# Refining a minibinder against a DUF411 protein

The target is a DUF411 domain-containing protein from Synechococcales: MTAYRTASCGCCKGWLDHLRANGFSVKDHVVADLEAVKSSLNVPGDLASCHTAKVAGFVIEGHVPAEAIDQLLRQRPAVVGIAVPGMPLGSPGMESSLRSESYTVYSFGRDGSRRTFLQIEA

The starting binder has 78 residues: QNYIIESPSREIREILREAERYGLRDPSERERMRQILDILREEGLPFLVIIDLRNRQVIVIFRFKDGRMDWEVFPMDQ

The two are predicted to dock like this:
Amino acid sequence: MTAYRTASCGCCKGWLDHLRANGFSVKDHVVADLEAVKSSLNVPGDLASCHTAKVAGFVIEGHVPAEAIDQLLRQRPAVVGIAVPGMPLGSPGMESSLRSESYTVYSFGRDGSRRTFLQIEA
Amino acid sequence: QNYIIESPSREIREILREAERYGLRDPSERERMRQILDILREEGLPFLVIIDLRNRQVIVIFRFKDGRMDWEVFPMDQ
Repeated sequence: MTAYRTASCGCCKGWLDHLRANGFSVKDHVVADLEAVKSSLNVPGDLASCHTAKVAGFVIEGHVPAEAIDQLLRQRPAVVGIAVPGMPLGSPGMESSLRSESYTVYSFGRDGSRRTFLQIEA
Repeated sequence: QNYIIESPSREIREILREAERYGLRDPSERERMRQILDILREEGLPFLVIIDLRNRQVIVIFRFKDGRMDWEVFPMDQ
């Protein structure tokens, strides 16, 4: 699994640690232009988040839980990838003792259309 | 010593700007801190923000309505 970031940003360590704790080997790749990477991977602008990753030909955008990636790799649907828009409190790398929010993992296609892939309850 | 204590009345965006200046640059950590501070203010919970220059972290210490104390830690870049 490859995660992309710019040199000037942090590596979203909390999310990477979550994935590694759940059996993923993650290589951190520094790129000059993360927006160009997202564009080349067909990440829709309305689903774009702080980091982008790629696994087994799928795009993983944002704070996607390992559970959702496991489901994606199991089902192998005809999609470009899955995404969590924004940074919901309680998503991997966004933990707090104050609150956890429910949030949706979306799948998306080449045309940028999105569908509910997995609903995460608080 | 090596601590900066932010005024609890200061605007959250200014607190985050100060923390970023000292090394809080991970976008997820900055957003996590922003959301936590928003909740603390919305619910009227007492809190303190400490920029810990020695240990390269921001600490948000707060008290729940039942009086229990807790904290959140936000690592800064080296």

The site consists mostly of target loops: a patch around Cys9 and Gly10, a hydrophobic group of Met87, Leu89 and Met94, and a stretch from Ser96 to Arg99. The binder meets them mainly with helix 2 and strands 3 and 4.

All structures and effects on binding here are a model's predictions, plausible but unmeasured. Each variant is made from, and compared with, the best design so far, called the incumbent.

## 1. F62V

The predicted effect of F62V is negative. In the incumbent, Phe62 on strand 3 rests against target Leu98. Valine may be too short to reach it, though the variant gives no reliable pose to inspect.

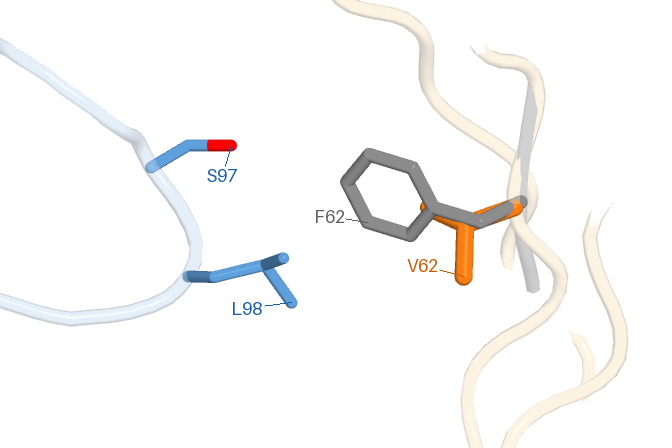
F62V overlaid on the earlier pose near target Ser97 and Leu98, with the old side chain gray, the new one orange and target residues blue. Dashes in these pictures mark polar contacts in a single prediction; the text follows the consensus of the predictions, so the two can differ.

## 2. L40F

L40F is far inferior by the score. Binder Leu40, on helix 2, also contacts target Leu98. The variant cannot be placed with confidence, perhaps because a rigid ring crowds a space suited to leucine.

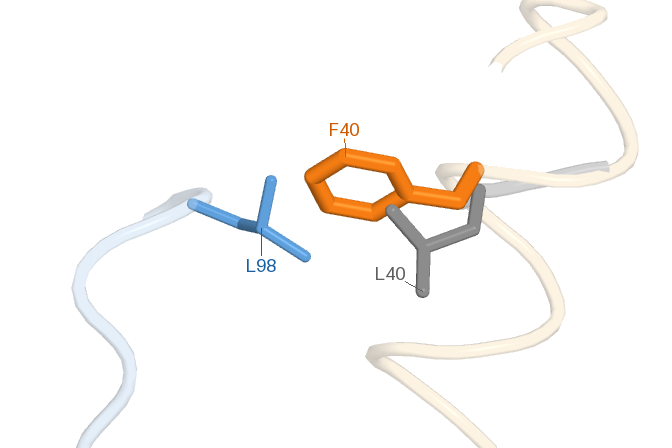
L40F overlaid on the earlier pose, beside target Leu98.

## 3. E42Q

E42Q is predicted to destabilize the complex greatly. Binder Glu42, on helix 2, only grazes target Arg99, and the variant's pose is uncertain. Losing a negative charge near arginine may matter, but so faint a contact does not explain so large an effect.

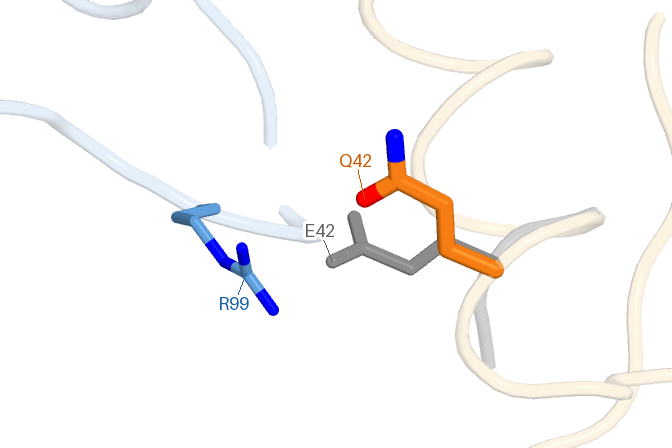
E42Q beside target Arg99.

## 4. I39F

I39F is inferior by the score. On binder helix 2, Ile39 lies against target Arg99, while phenylalanine reaches both Arg99 and Leu98. However, binder Ile36 loses its packing with Leu98, and binder Glu43 its salt bridge to Arg99. The ring seems to gain contact at its neighbors' expense.

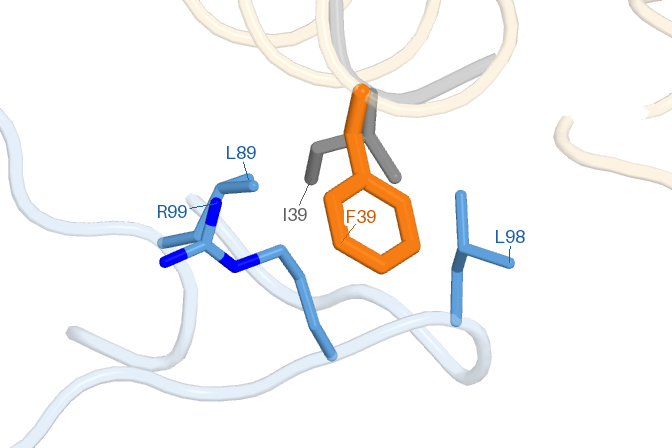
I39F with target Leu89, Leu98 and Arg99.

## 5. I36L

I36L has a strongly negative predicted effect. Ile36, on binder helix 2, sits against target Ser96 and Leu98, and no dependable pose emerges with leucine. The two side chains are isomers, which suggests that branching matters here.

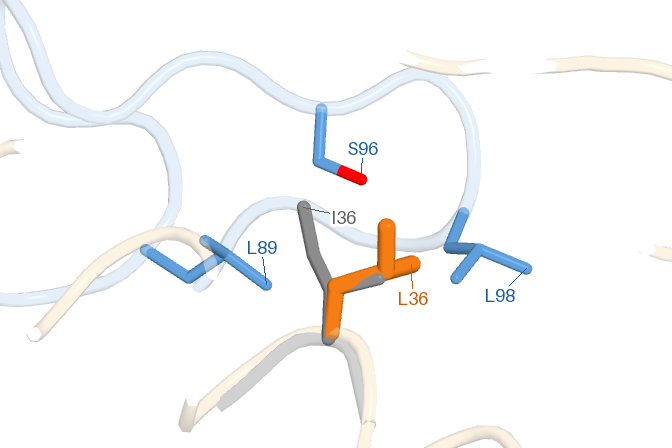
I36L overlaid on the earlier pose, with target Leu89, Ser96 and Leu98.

## 6. Q35S

Q35S is superior by the score and becomes the incumbent. Gln35, on binder helix 2, hydrogen-bonds to the backbone of target Met87 and touches Leu89, whereas serine makes no lasting contact.

The binder shifts, and its loop residue Asp26 gains a hydrogen bond to target Thr6 and packing with Ser8 and Cys9. Meanwhile, binder Pro27, Ser28 and Glu31 lose contact with target Cys9, His63 and Met94, respectively. The benefit may come from this repositioning, or from removing a polar amide from hydrophobic surroundings.

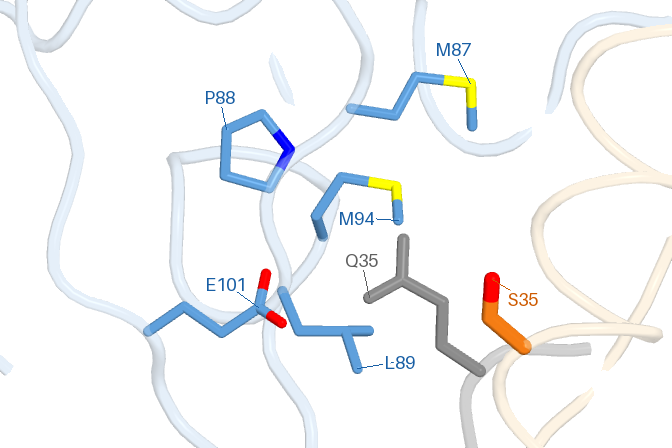
Q35S with target Met87, Leu89 and Met94.

## 7. E72D

E72D leaves the score about level and is not kept. Glu72, on binder strand 4, hydrogen-bonds to target Ser96, and the shorter aspartate bonds to and packs against both Ser96 and Ser97. The pose shifts again, restoring some starting contacts of helix 2 but removing those binder Asp26 has just gained. The gains and losses appear to cancel.

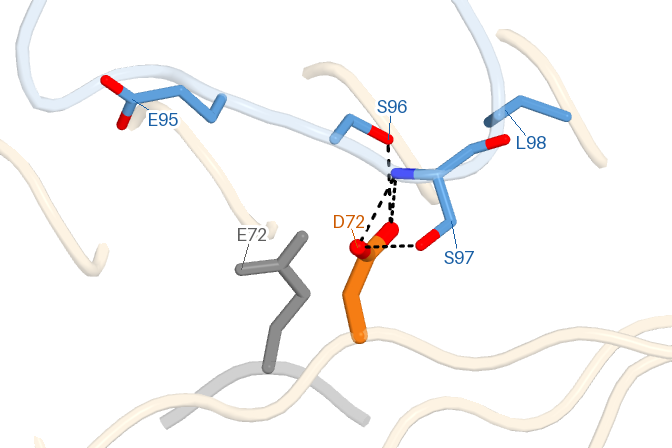
E72D beside target Glu95, Ser96, Ser97 and Leu98.

## 8. D26N and R32F

Together, D26N and R32F are predicted to stabilize the complex, and both carry forward. Binder Asn26 keeps the aspartate's contacts and adds a hydrogen bond to the backbone of target Ala7. Unlike a carboxylate, its amide can donate such bonds.

On helix 2, binder Phe32 retains the arginine's contact with target Met94 and adds Leu89, both natural partners for a nonpolar ring. Binder Glu72 loses its bond to target Ser96. Either mutation, or both, could account for the gain.

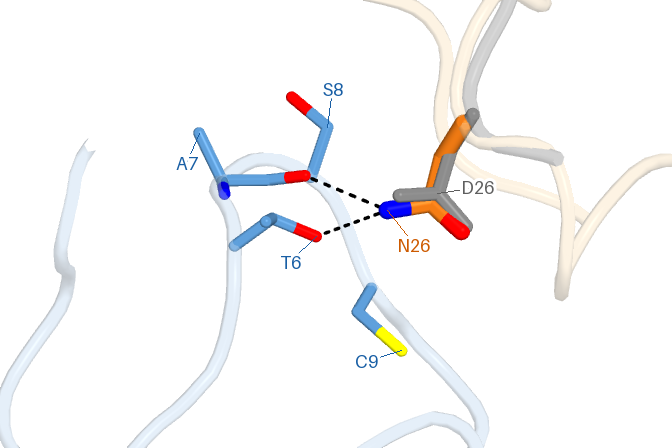
D26N with target Thr6, Ala7, Ser8 and Cys9.

## 9. S35M

The predicted effect of S35M is positive, making this variant the incumbent. Binder Ser35 hardly reaches target Leu89, but methionine settles against both Leu89 and Met94. Since serine outscores glutamine in variant 6, the original drawback was probably not length alone: this spot seems to suit a long side chain that is nonpolar.

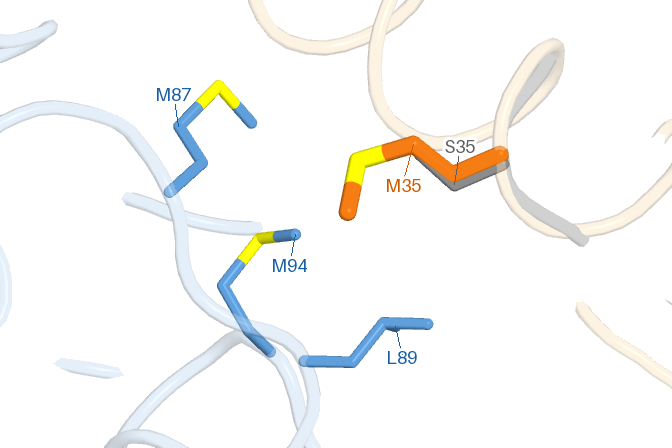
S35M among target Met87, Leu89 and Met94.

## 10. N26F and F64I

The pair N26F and F64I is far inferior by the score, and yields no trustworthy pose. Phenylalanine cannot reproduce the side-chain hydrogen bonding of binder Asn26, which engages target Thr6 and Ala7. On strand 3, isoleucine replaces a ring that lies against target Ser97 and Leu98. Either change could be responsible.

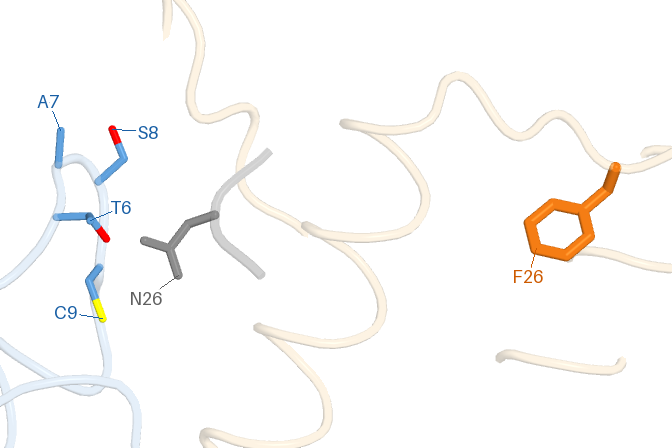
N26F overlaid on the earlier pose, with target Thr6 through Cys9.

## 11. E43R and F62Y

Combining E43R with F62Y is predicted to destabilize the complex severely. Arginine replaces binder Glu43's salt bridge with a like charge near target Arg99, while tyrosine adds a hydroxyl to the ring touching target Leu98. Both are plausible liabilities, but the pose is uncertain and their effects cannot be separated.

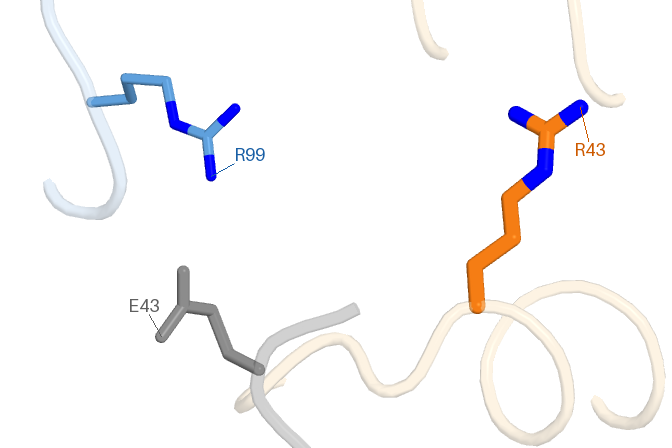
E43R overlaid on the earlier pose, beside target Arg99.

## 12. F64L

F64L is roughly neutral by the score, so the incumbent keeps Phe64. Leucine maintains the contact with target Ser97 but lets go of Leu98, suggesting that the ring is dispensable. This hints at N26F as the trouble in variant 10, although isoleucine need not behave like leucine.

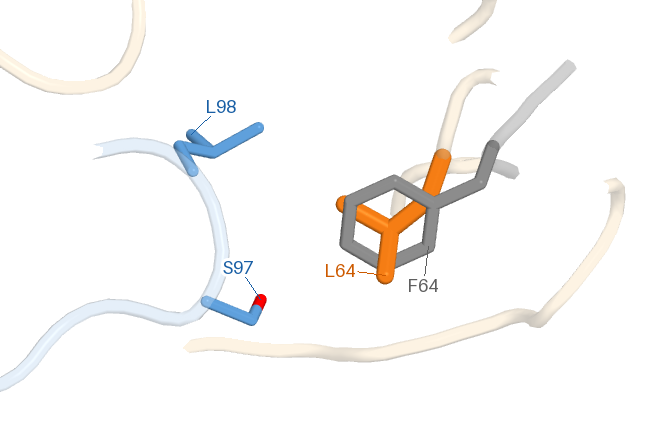
F64L with target Ser97 and Leu98.

## 13. P75K

P75K has a negative predicted effect. Pro75, on binder strand 4, fits against target Gly10, while lysine only brushes Ser8 and Gly10. A compact ring probably matches the exposed backbone of glycine better than a flexible, charged chain does.

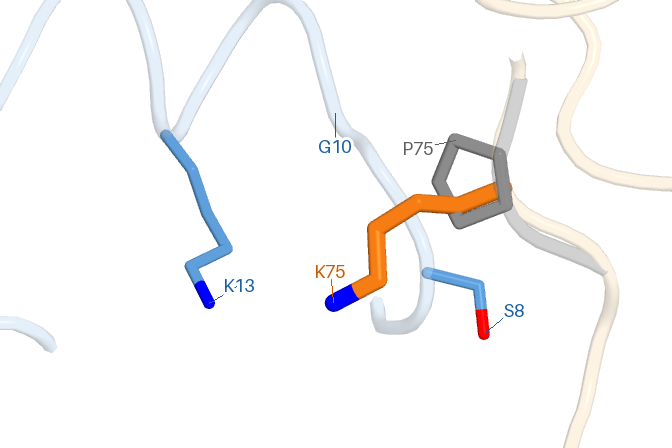
P75K near target Ser8, Gly10 and Lys13.

## 14. E29Q

By the score, E29Q is far inferior. Glu29, on binder helix 2, packs against target Cys9 and Gly10 and hydrogen-bonds to the backbone of Gly10 and Cys11. Glutamine scarcely touches that backbone. Binder Asn26 also trades its bonds to target Thr6 and Ala7 for the Ser8 backbone, and binder Pro75 leaves Gly10.

Target Gly10 and Cys11 begin a helix, where free backbone NH groups typically welcome a negative charge. That may be why a neutral amide substitutes poorly.

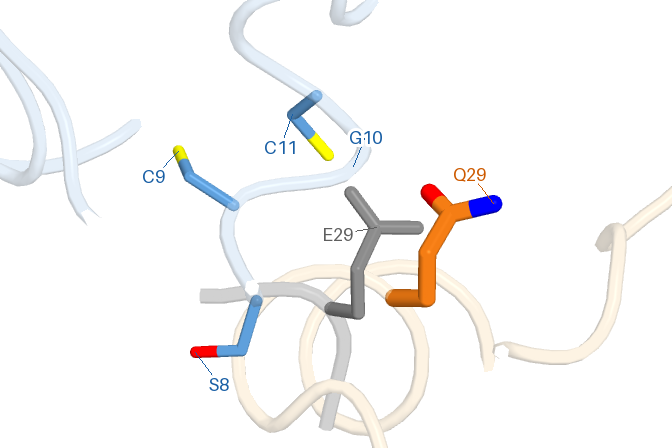
E29Q with target Ser8, Cys9, Gly10 and Cys11.

## 15. E31S and D77F

The predicted effect of E31S with D77F is strongly negative. On binder helix 2, serine gives up most of Glu31's contact with target Met87. In the binder's terminal loop, phenylalanine forfeits Asp77's hydrogen bond to target Ser8. Binder Met35 also loses target Met94, and the cost cannot be assigned to one mutation.

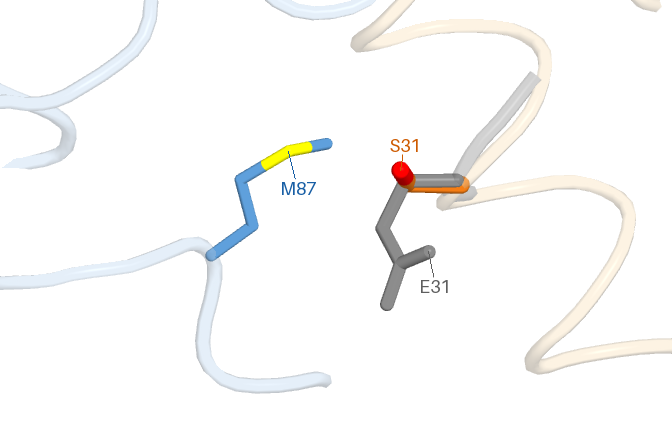
E31S beside target Met87.

## 16. E43N and P75D

E43N and P75D are jointly predicted to destabilize the complex greatly, leaving no credible pose. Neutral asparagine cannot keep binder Glu43's salt bridge to target Arg99, and aspartate removes the proline that rests on target Gly10. Earlier variants make both suspect, but neither is isolated here.

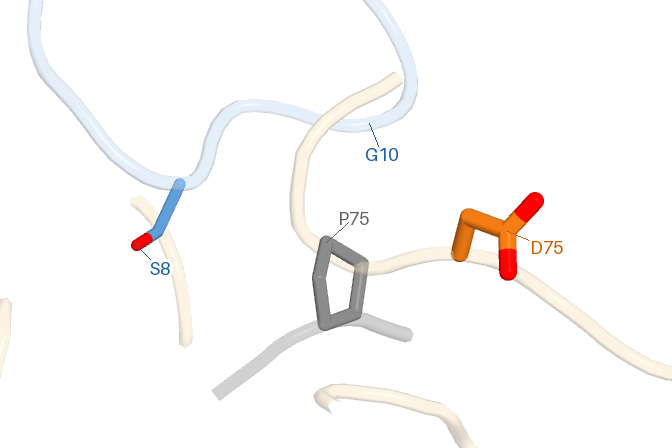
P75D overlaid on the earlier pose, with target Ser8 and Gly10.

## 17. M76T

M76T is inferior by the score. At this binder loop position, methionine and threonine alike only skim target Ser8, so the contacts do not explain the result.

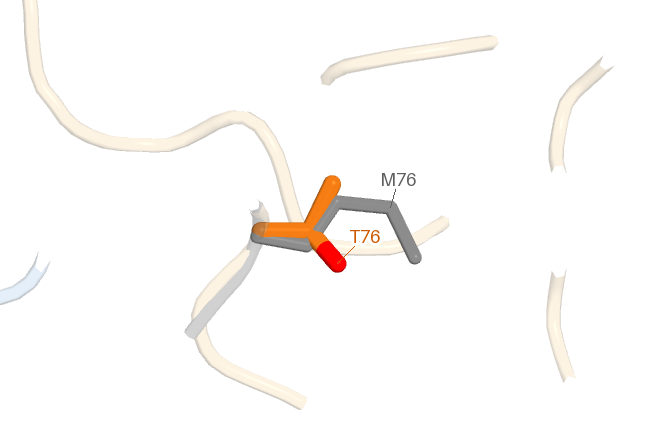
M76T, with no target residue close enough to draw.

## What this target wants

The best design is variant 9, which carries D26N, R32F and Q35M relative to the start. It is far superior to the start by the score, and its interface is confidently predicted.

Its sequence is: QNYIIESPSREIREILREAERYGLRNPSEREFMRMILDILREEGLPFLVIIDLRNRQVIVIFRFKDGRMDWEVFPMDQ

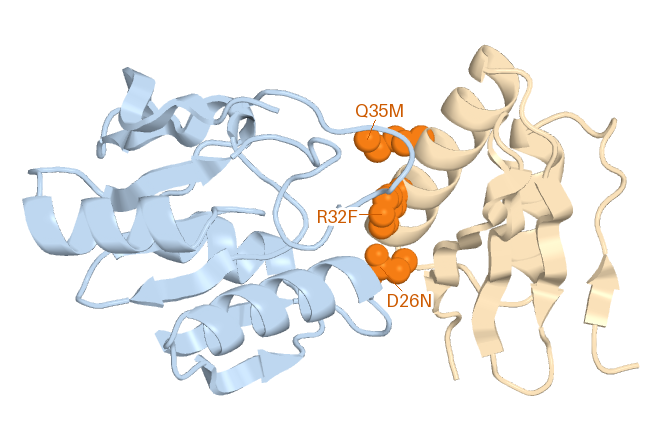
The final complex, with the target pale blue, the binder pale orange and the side chains changed from the start as orange spheres.

Along target Thr6 to Cys11, the predictions favor hydrogen-bonding partners and a close fit: binder Asn26, a charged Glu29, compact Pro75 and possibly Asp77. Over target Leu89 and Met94, they favor nonpolar side chains, namely binder Met35 and probably Phe32, which is tested only together with Asn26.

Around target Leu98, they favor the existing hydrophobic shapes of binder Ile36, Ile39, Leu40 and Phe62, with phenylalanine or leucine at nearby position 64. Facing target Arg99, they favor acidic binder Glu42 and Glu43, both of which form salt bridges with it in the final model.

The predictions argue against neutralizing the binder's glutamates near Arg99 or Gly10, and against enlarging, shrinking or rebranching binder positions 36, 39, 40 and 62. At this site, even a conservative mutation can carry a large predicted cost.